Q: The target is a flavodoxin domain-containing protein from unclassified Eubacteriales: MKTAIIYASKHGSVKRCVDLLKERMLGQVDSINIHEHPNPDIREYDYLIIGGSIYHNKIQKEIATFCITNSEILITKTLGLFISSALMDINEFKNNFPTKLINICKAKENLGYELYIHDFSILEKIMLNFVPEEYLNNYGIKINKVEKLIYDMGINNI

The starting minibinder is: MKIIRISEEDLDALVSLVFKAKGEEAERELAELAAAGGRDEDDDDIFEFDADAFESLLERIRARQ

Computed backbone of the complex, before any changes:
């Protein structure tokens, strides 16, 4: 069984989410950054996990375009979807992924988001000033959500 | 002088949090500060800007209602 994780990130929280997913999955797992490989051949994979960050209330354009362009083959796979976001939005999947993919996916999770800023004191000030209490549950990458995604996909885990 | 280093992806996320928490004016001010800064000479996905200017901006935004 071959798994691909499709994402678009070089230094961001999504890349960190992908690394956490890969670390916890057994079997053959390829992580494909579509910034670097915009047209990957996904025919050989049995499992697909696709995810991105939310910018200006929309998932990354590269991920949205990939989902639309490949929707006919994606509906034939065991599919998981994720977003990386510190913000809570009840419609976060419906607004960001094609309805046909949401309807057939085995897993969909918001894995959370965390900023990487070298200076801890500045990061602490950001947290205190800009992460409202009502959004704290989604700040930080959520290991239990990473594990739940893998479990819901039916992928063997470590 | 202390420099903030942040990826473009993390900066976009921070801008979104500032918008949600403090509105469009605060979002614009942060984006303008970032635009006035520079990029890392070896990795153009990394923004660099003055830590003191950034902290001053955060304090001004926090004080706003």

A: All structures and binding effects here are predicted by a model, and none is measured.

Q: After changing binder Asp12 to Asn, how well does it bind?

A: Better than before, the model predicts, so this becomes the working design. Both side chains rest against target Tyr55, leaving no clear local explanation, though binder Glu9 gains hydrogen bonds to the backbone of target Ser13 and Val14.

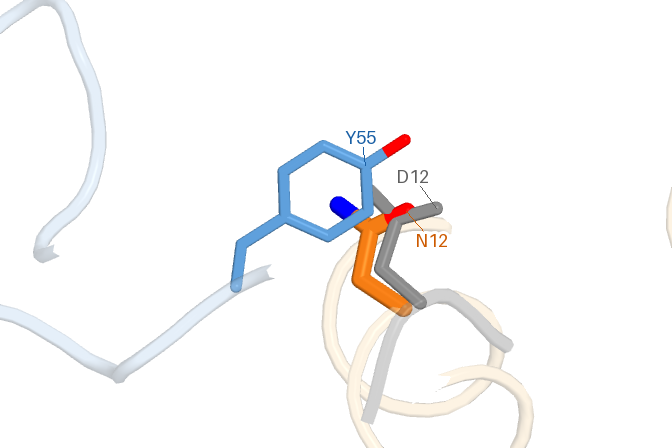
Asp12 to Asn beside target Tyr55, with the old side chain gray, the new one orange and the target blue. Throughout, dashed lines are the polar contacts of just the one model drawn; the description keeps to bonds found in a majority of the models.

Q: Does Arg62 to Ala leave binding unchanged?

A: No, predicted binding rises sharply, and the substitution stays. Alanine keeps the contact with target Asn129 and adds Phe130. A small nonpolar side chain may let the binder's third helix settle against that ring.

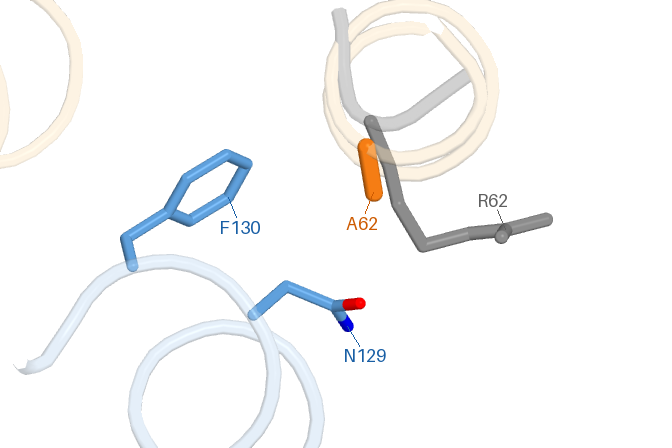
Arg62 to Ala beside target Asn129 and Phe130.

Q: Say whether Asn12 to Glu with Phe19 to Ser raises binding.

A: It doesn't; predicted binding is flat, so neither is kept. Glutamate meets target Tyr55 as asparagine does, and serine gives up only a glancing contact with target His56.

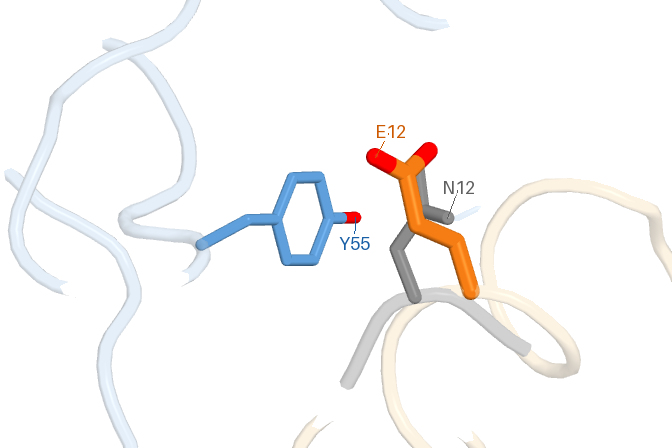
Asn12 to Glu beside target Tyr55.

Q: Does the variant with Val15 to Arg and Ser16 to Asp enhance binding?

A: Yes, it enhances modelled binding, and both carry forward. Valine only grazes target His56, whereas arginine lies against target Tyr55 and hydrogen-bonds to it. Aspartate keeps serine's bond to the target His56 backbone and adds contact with Tyr55 and Leu87. Fuller engagement of this loop may explain the pair's gain.

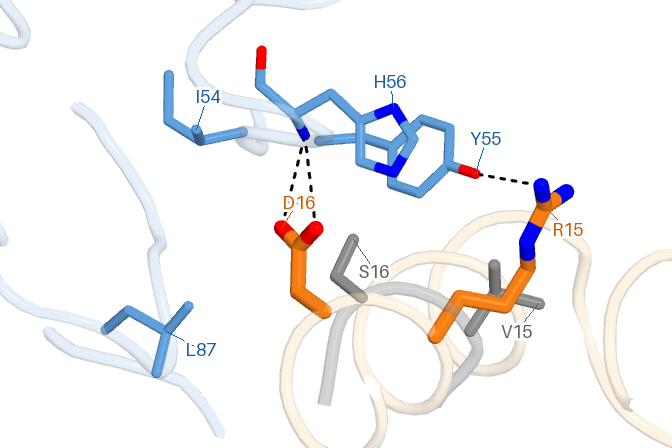
Val15 to Arg and Ser16 to Asp near target Tyr55, His56 and Leu87.

Q: Is binding gained or reduced with Asp10 to Ile and Arg15 to Phe?

A: Neither; the prediction is about the same, and the working design stands. Isoleucine trades hydrogen bonds with target Tyr113 and Tyr116 for contact with Gly12 and Ile117. Phenylalanine stays against target Tyr55 without a hydrogen bond. New packing may offset the polar losses.

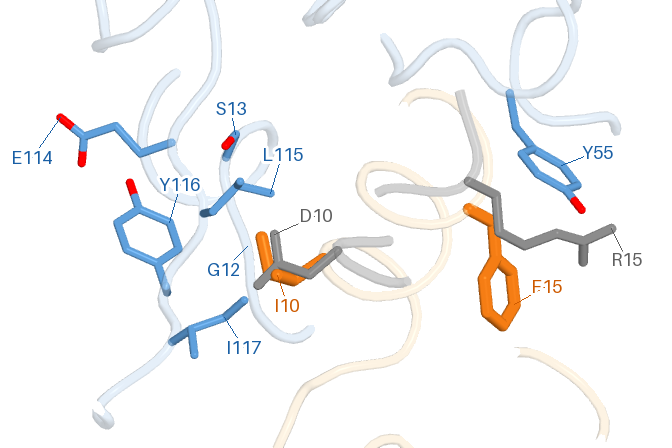
Asp10 to Ile and Arg15 to Phe near target Tyr55, Tyr116 and Ile117.

Q: After Glu9 to Asn and Lys22 to Thr, how well does the binder bind?

A: Less well, by prediction, so both are dropped. Glutamate reaches the backbone of target Ser13 and Val14, while the shorter, neutral asparagine retains only the bond to target Ser9. Threonine also nearly loses lysine's contact with target Phe130, so either could be responsible.

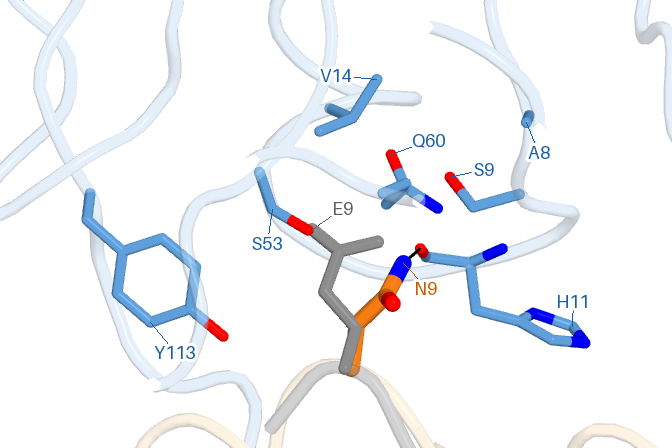
Glu9 to Asn near target Ser9, Val14 and Tyr113.

Q: Do Leu17 to Phe and Lys20 to His leave binding unchanged?

A: No, computed binding goes up, and both are kept. Phenylalanine retains target Ala86, Phe130 and Val131 and adds Leu87 and Leu115. Histidine retains target Leu87 and adds Tyr135. The rings plausibly fill this largely hydrophobic surface better.

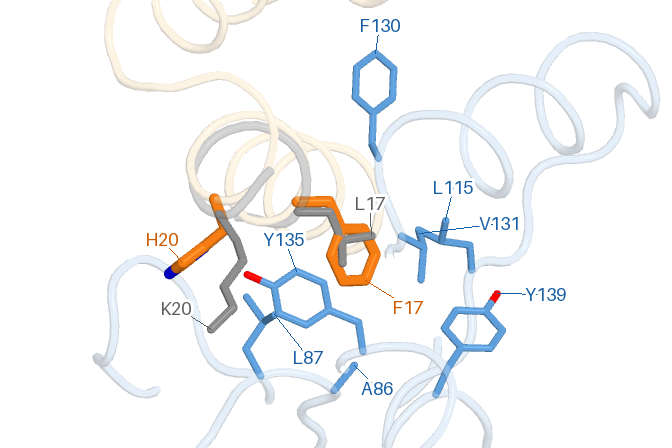
Leu17 to Phe and Lys20 to His among target Leu87, Leu115, Phe130 and Tyr135.

Q: Say whether Val18 to Arg raises binding.

A: It doesn't; it greatly lowers predicted binding, so valine stays. Arginine still touches target Phe130 and even bonds to the Asn129 backbone, but its bulk and charge may suit this nonpolar spot poorly. Binder Glu9 also loses its bonds to target Ser13 and Val14.

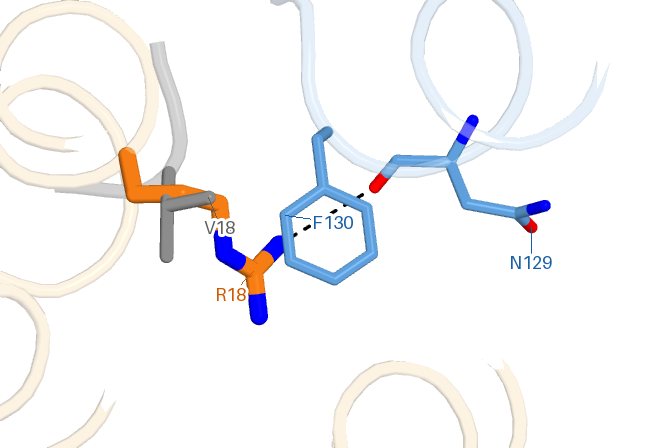
Val18 to Arg beside target Asn129 and Phe130.

Q: Does Asp10 to Ile alone enhance binding?

A: No, modelled binding is essentially unaltered, and aspartate stays. The position again exchanges hydrogen bonds to target Tyr113 and Tyr116 for contact with Gly12 and Ile117, apparently an even trade.

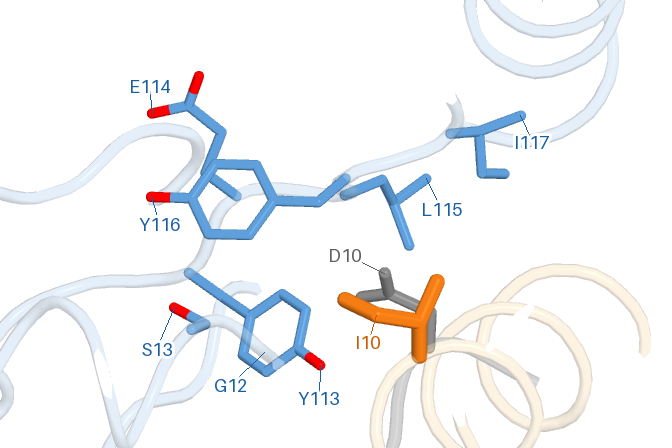
Asp10 to Ile near target Gly12, Tyr113, Tyr116 and Ile117.

Q: Is binding gained or reduced with Glu9 to Tyr and Ala13 to Leu?

A: Reduced, in the prediction, so neither is kept. Tyrosine lies toward target Ile54 and Tyr55, abandoning glutamate's bonds to target Ser9, Ser13 and Val14. Leucine, like alanine, touches target Tyr113. The lost bonds are a likely cause, though this round doesn't isolate them.

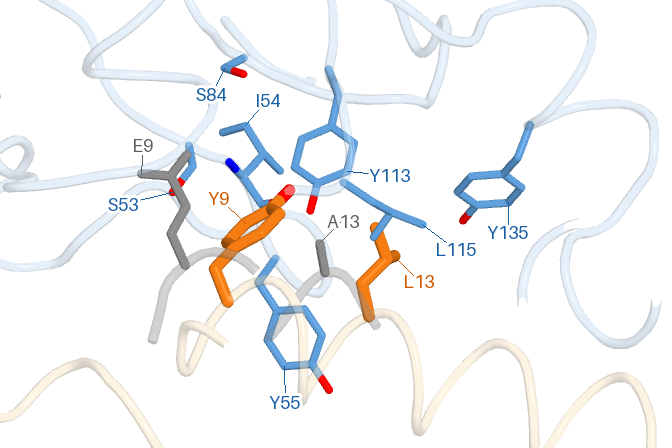
Glu9 to Tyr and Ala13 to Leu near target Ile54, Tyr55 and Tyr113.

Q: After Asp10 to Met, how well does the binder bind?

A: It is expected to bind less well, so aspartate remains. Methionine loses the hydrogen bonds to target Tyr113 and Tyr116. Isoleucine loses them too without penalty, so the difference may be that methionine lacks its compensating contact with target Ile117.

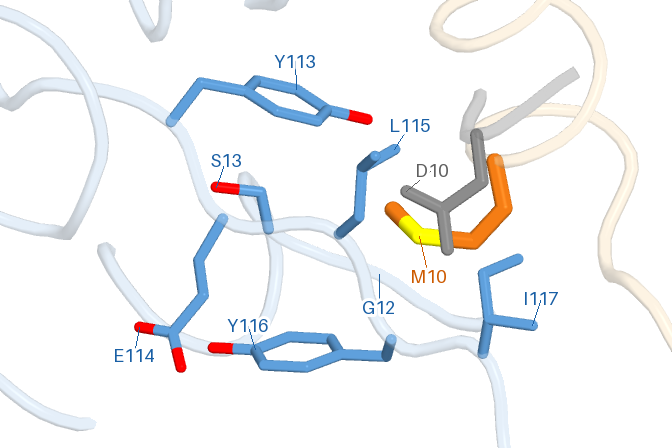
Asp10 to Met near target Tyr113, Tyr116 and Ile117.

Q: Do Ala13 to Val and Phe17 to Leu leave binding unchanged?

A: No, predicted binding goes down, and both are discarded. Valine adds target Leu115 to alanine's contact with Tyr113, but leucine loses target Ala86 and Leu115. Removing the ring may leave that patch underfilled.

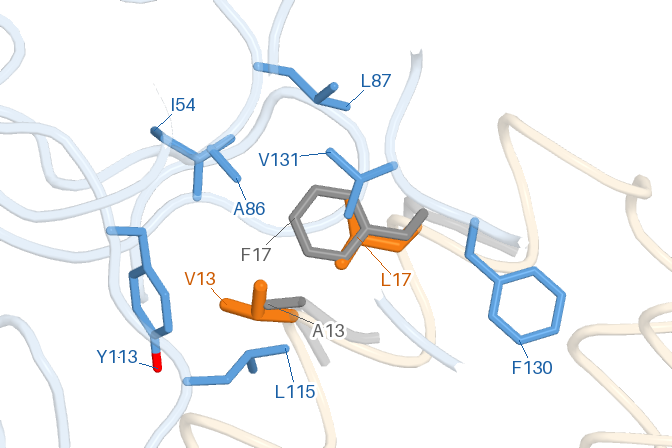
Ala13 to Val and Phe17 to Leu near target Ala86, Tyr113 and Leu115.

Q: Say whether Asp16 to Arg, Asp43 to Asn, Glu55 to Gln and Glu59 to Gln together raise binding.

A: They don't; they lower computed binding, and none is kept. Arginine leaves target Tyr55 and His56 and forms a salt bridge with Glu92. Asparagine loses a hydrogen bond to target His11, and the glutamines lose the salt bridges to target Lys125. Removing these acids may cost more than the new pairing returns.

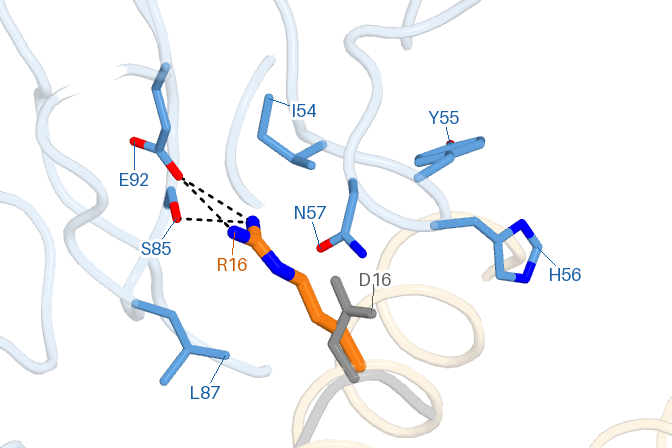
Asp16 to Arg near target Tyr55, His56 and Glu92.

Q: Does the variant with Ala13 to Val and Glu55 to Asp enhance binding?

A: No, predicted binding is about the same, so the working design stands. Valine again adds target Leu115, while aspartate loses a hydrogen bond to target Ser121 but still pairs with Lys125. Valine's tolerance here hints that losing binder Phe17 explains the earlier decline.

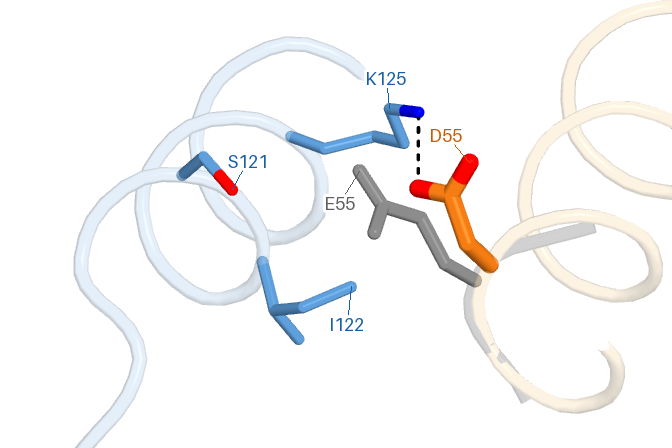
Glu55 to Asp beside target Ser121, Ile122 and Lys125.

Q: Is binding gained or reduced with Glu9 to Pro and Ile61 to Arg?

A: Greatly reduced in the model, and both are dropped. Of glutamate's contacts, proline keeps only the bond from its own backbone to target Tyr113. Arginine touches target Phe130 as isoleucine does, but brings charge to a nonpolar patch. Both may contribute.

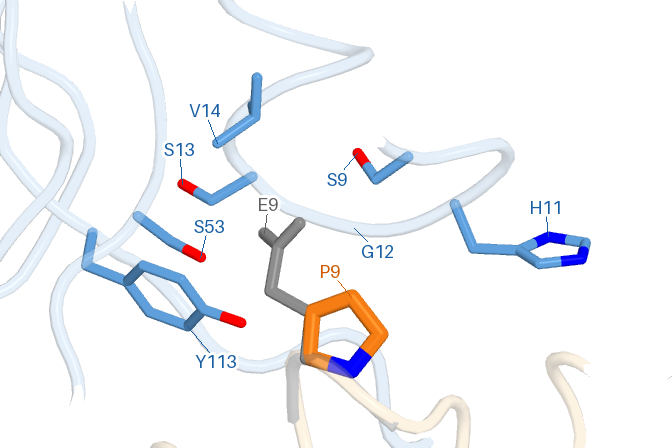
Glu9 to Pro near target Ser9, Ser13, Val14 and Tyr113.

Q: After Lys2 to Arg, Ser7 to Phe, Ala34 to Gln and Glu55 to Asp, how well does the binder bind?

A: Better, by prediction, and all four join the working design. Phenylalanine extends serine's contact with target His11 to Gly12 and Tyr116. Arginine and aspartate preserve the salt bridges to target Asp119 and Lys125 respectively, and position 34 has no lasting contact either way. The ring is a plausible contributor, but its effect isn't isolated.

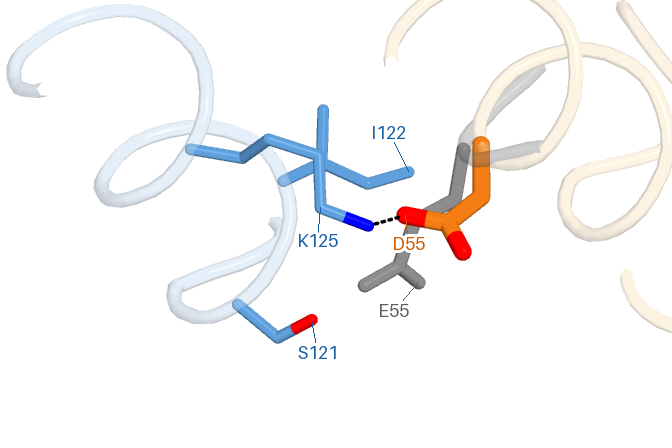
Glu55 to Asp near target Ser121, Ile122 and Lys125.

Q: Does Glu59 to Asp leave binding unchanged?

A: Yes, it is essentially unchanged in the prediction, and glutamate stays. Both acids pair with target Lys125, suggesting that length matters little here.

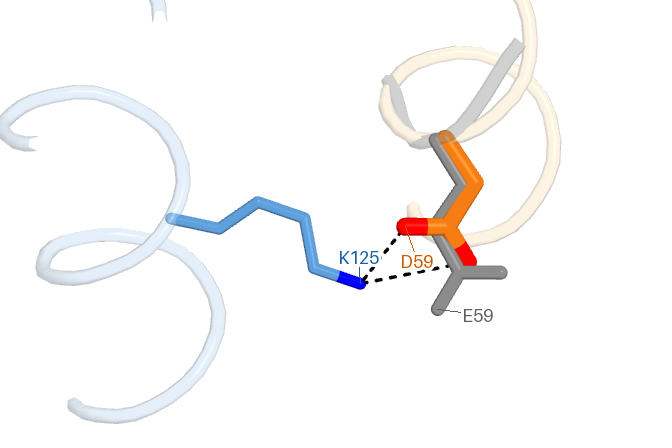
Glu59 to Asp beside target Lys125.

Q: Say whether Leu57 to Phe raises binding.

A: It doesn't; modelled binding is flat, and leucine stays. Neither side chain consistently reaches the target.

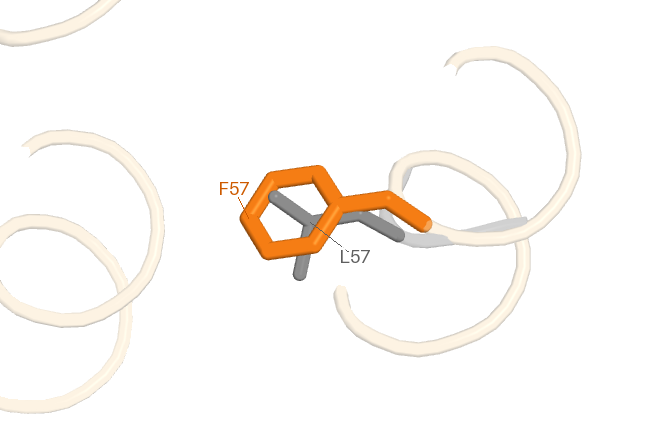
Leu57 to Phe, with no target residue close enough to draw.

Q: Does the variant with Leu14 to Tyr, Glu27 to Tyr, Asp44 to Ser and Glu59 to Trp enhance binding?

A: No, it sharply reduces predicted binding, and none is kept. Binder Tyr14 keeps target Ile126 and adds Phe130, but binder Tyr27 loses the hydrogen bonds to target Tyr55 and His56. Serine and tryptophan forfeit salt bridges to target Lys10 and Lys125. These polar losses probably outweigh the extra packing.

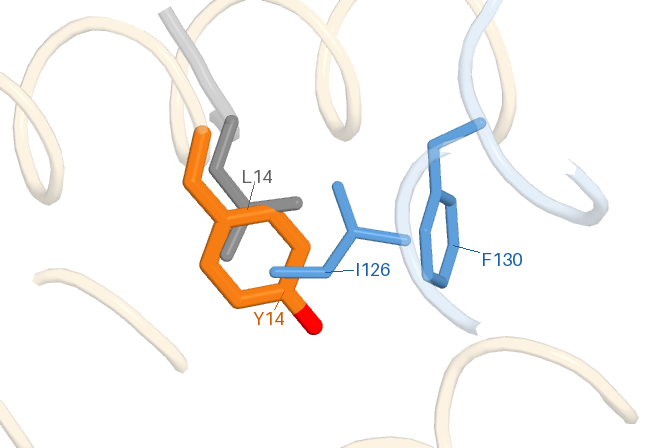
Leu14 to Tyr beside target Ile126 and Phe130.

Q: Which design is best overall?

A: The working design from round sixteen, predicted to bind far better than the start, with a confidently modelled interface. It carries Lys2 to Arg, Ser7 to Phe, Asp12 to Asn, Val15 to Arg, Ser16 to Asp, Leu17 to Phe, Lys20 to His, Ala34 to Gln, Glu55 to Asp and Arg62 to Ala.

Its sequence is: MRIIRIFEEDLNALRDFVFHAKGEEAERELAELQAAGGRDEDDDDIFEFDADAFDSLLERIAARQ

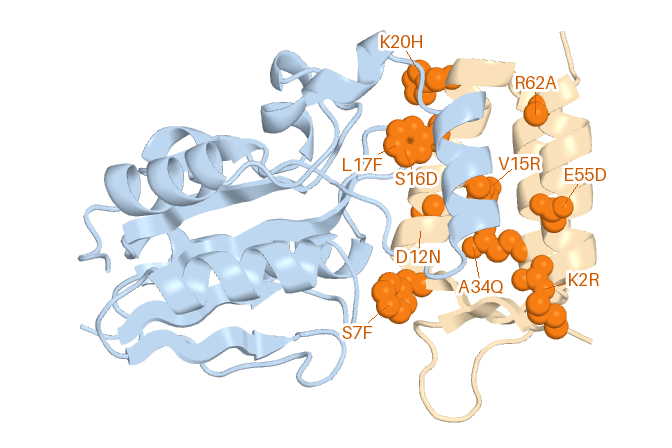
The final complex, with the target pale blue, the binder pale orange and side chains that differ from the start as orange spheres.

Q: What does this target want from a binder?

A: The predictions favor a first helix that combines polar anchoring with hydrophobic cover. Binder Glu9 bonds to the backbone of target Ser13 and Val14, and binder Asp10 to target Tyr113 and Tyr116, though isoleucine does about as well at position 10. Binder Arg15, Asp16 and, from the second helix, Glu27 supply hydrogen bonds around target Tyr55 and His56.

Around target Phe130 they favor an aromatic ring at binder position 17, aliphatic side chains at 18 and 61, and a small one at 62. Rings at binder positions 7 and 20 also accompany gains. Acids at binder 55 and 59 suit target Lys125, an acid at 44 suits target Lys10, and a base at 2 suits target Asp119.

They argue against replacing binder Glu9, putting methionine at 10, stripping the interface acids or placing arginine against target Phe130, although several of these lessons rest on combined substitutions.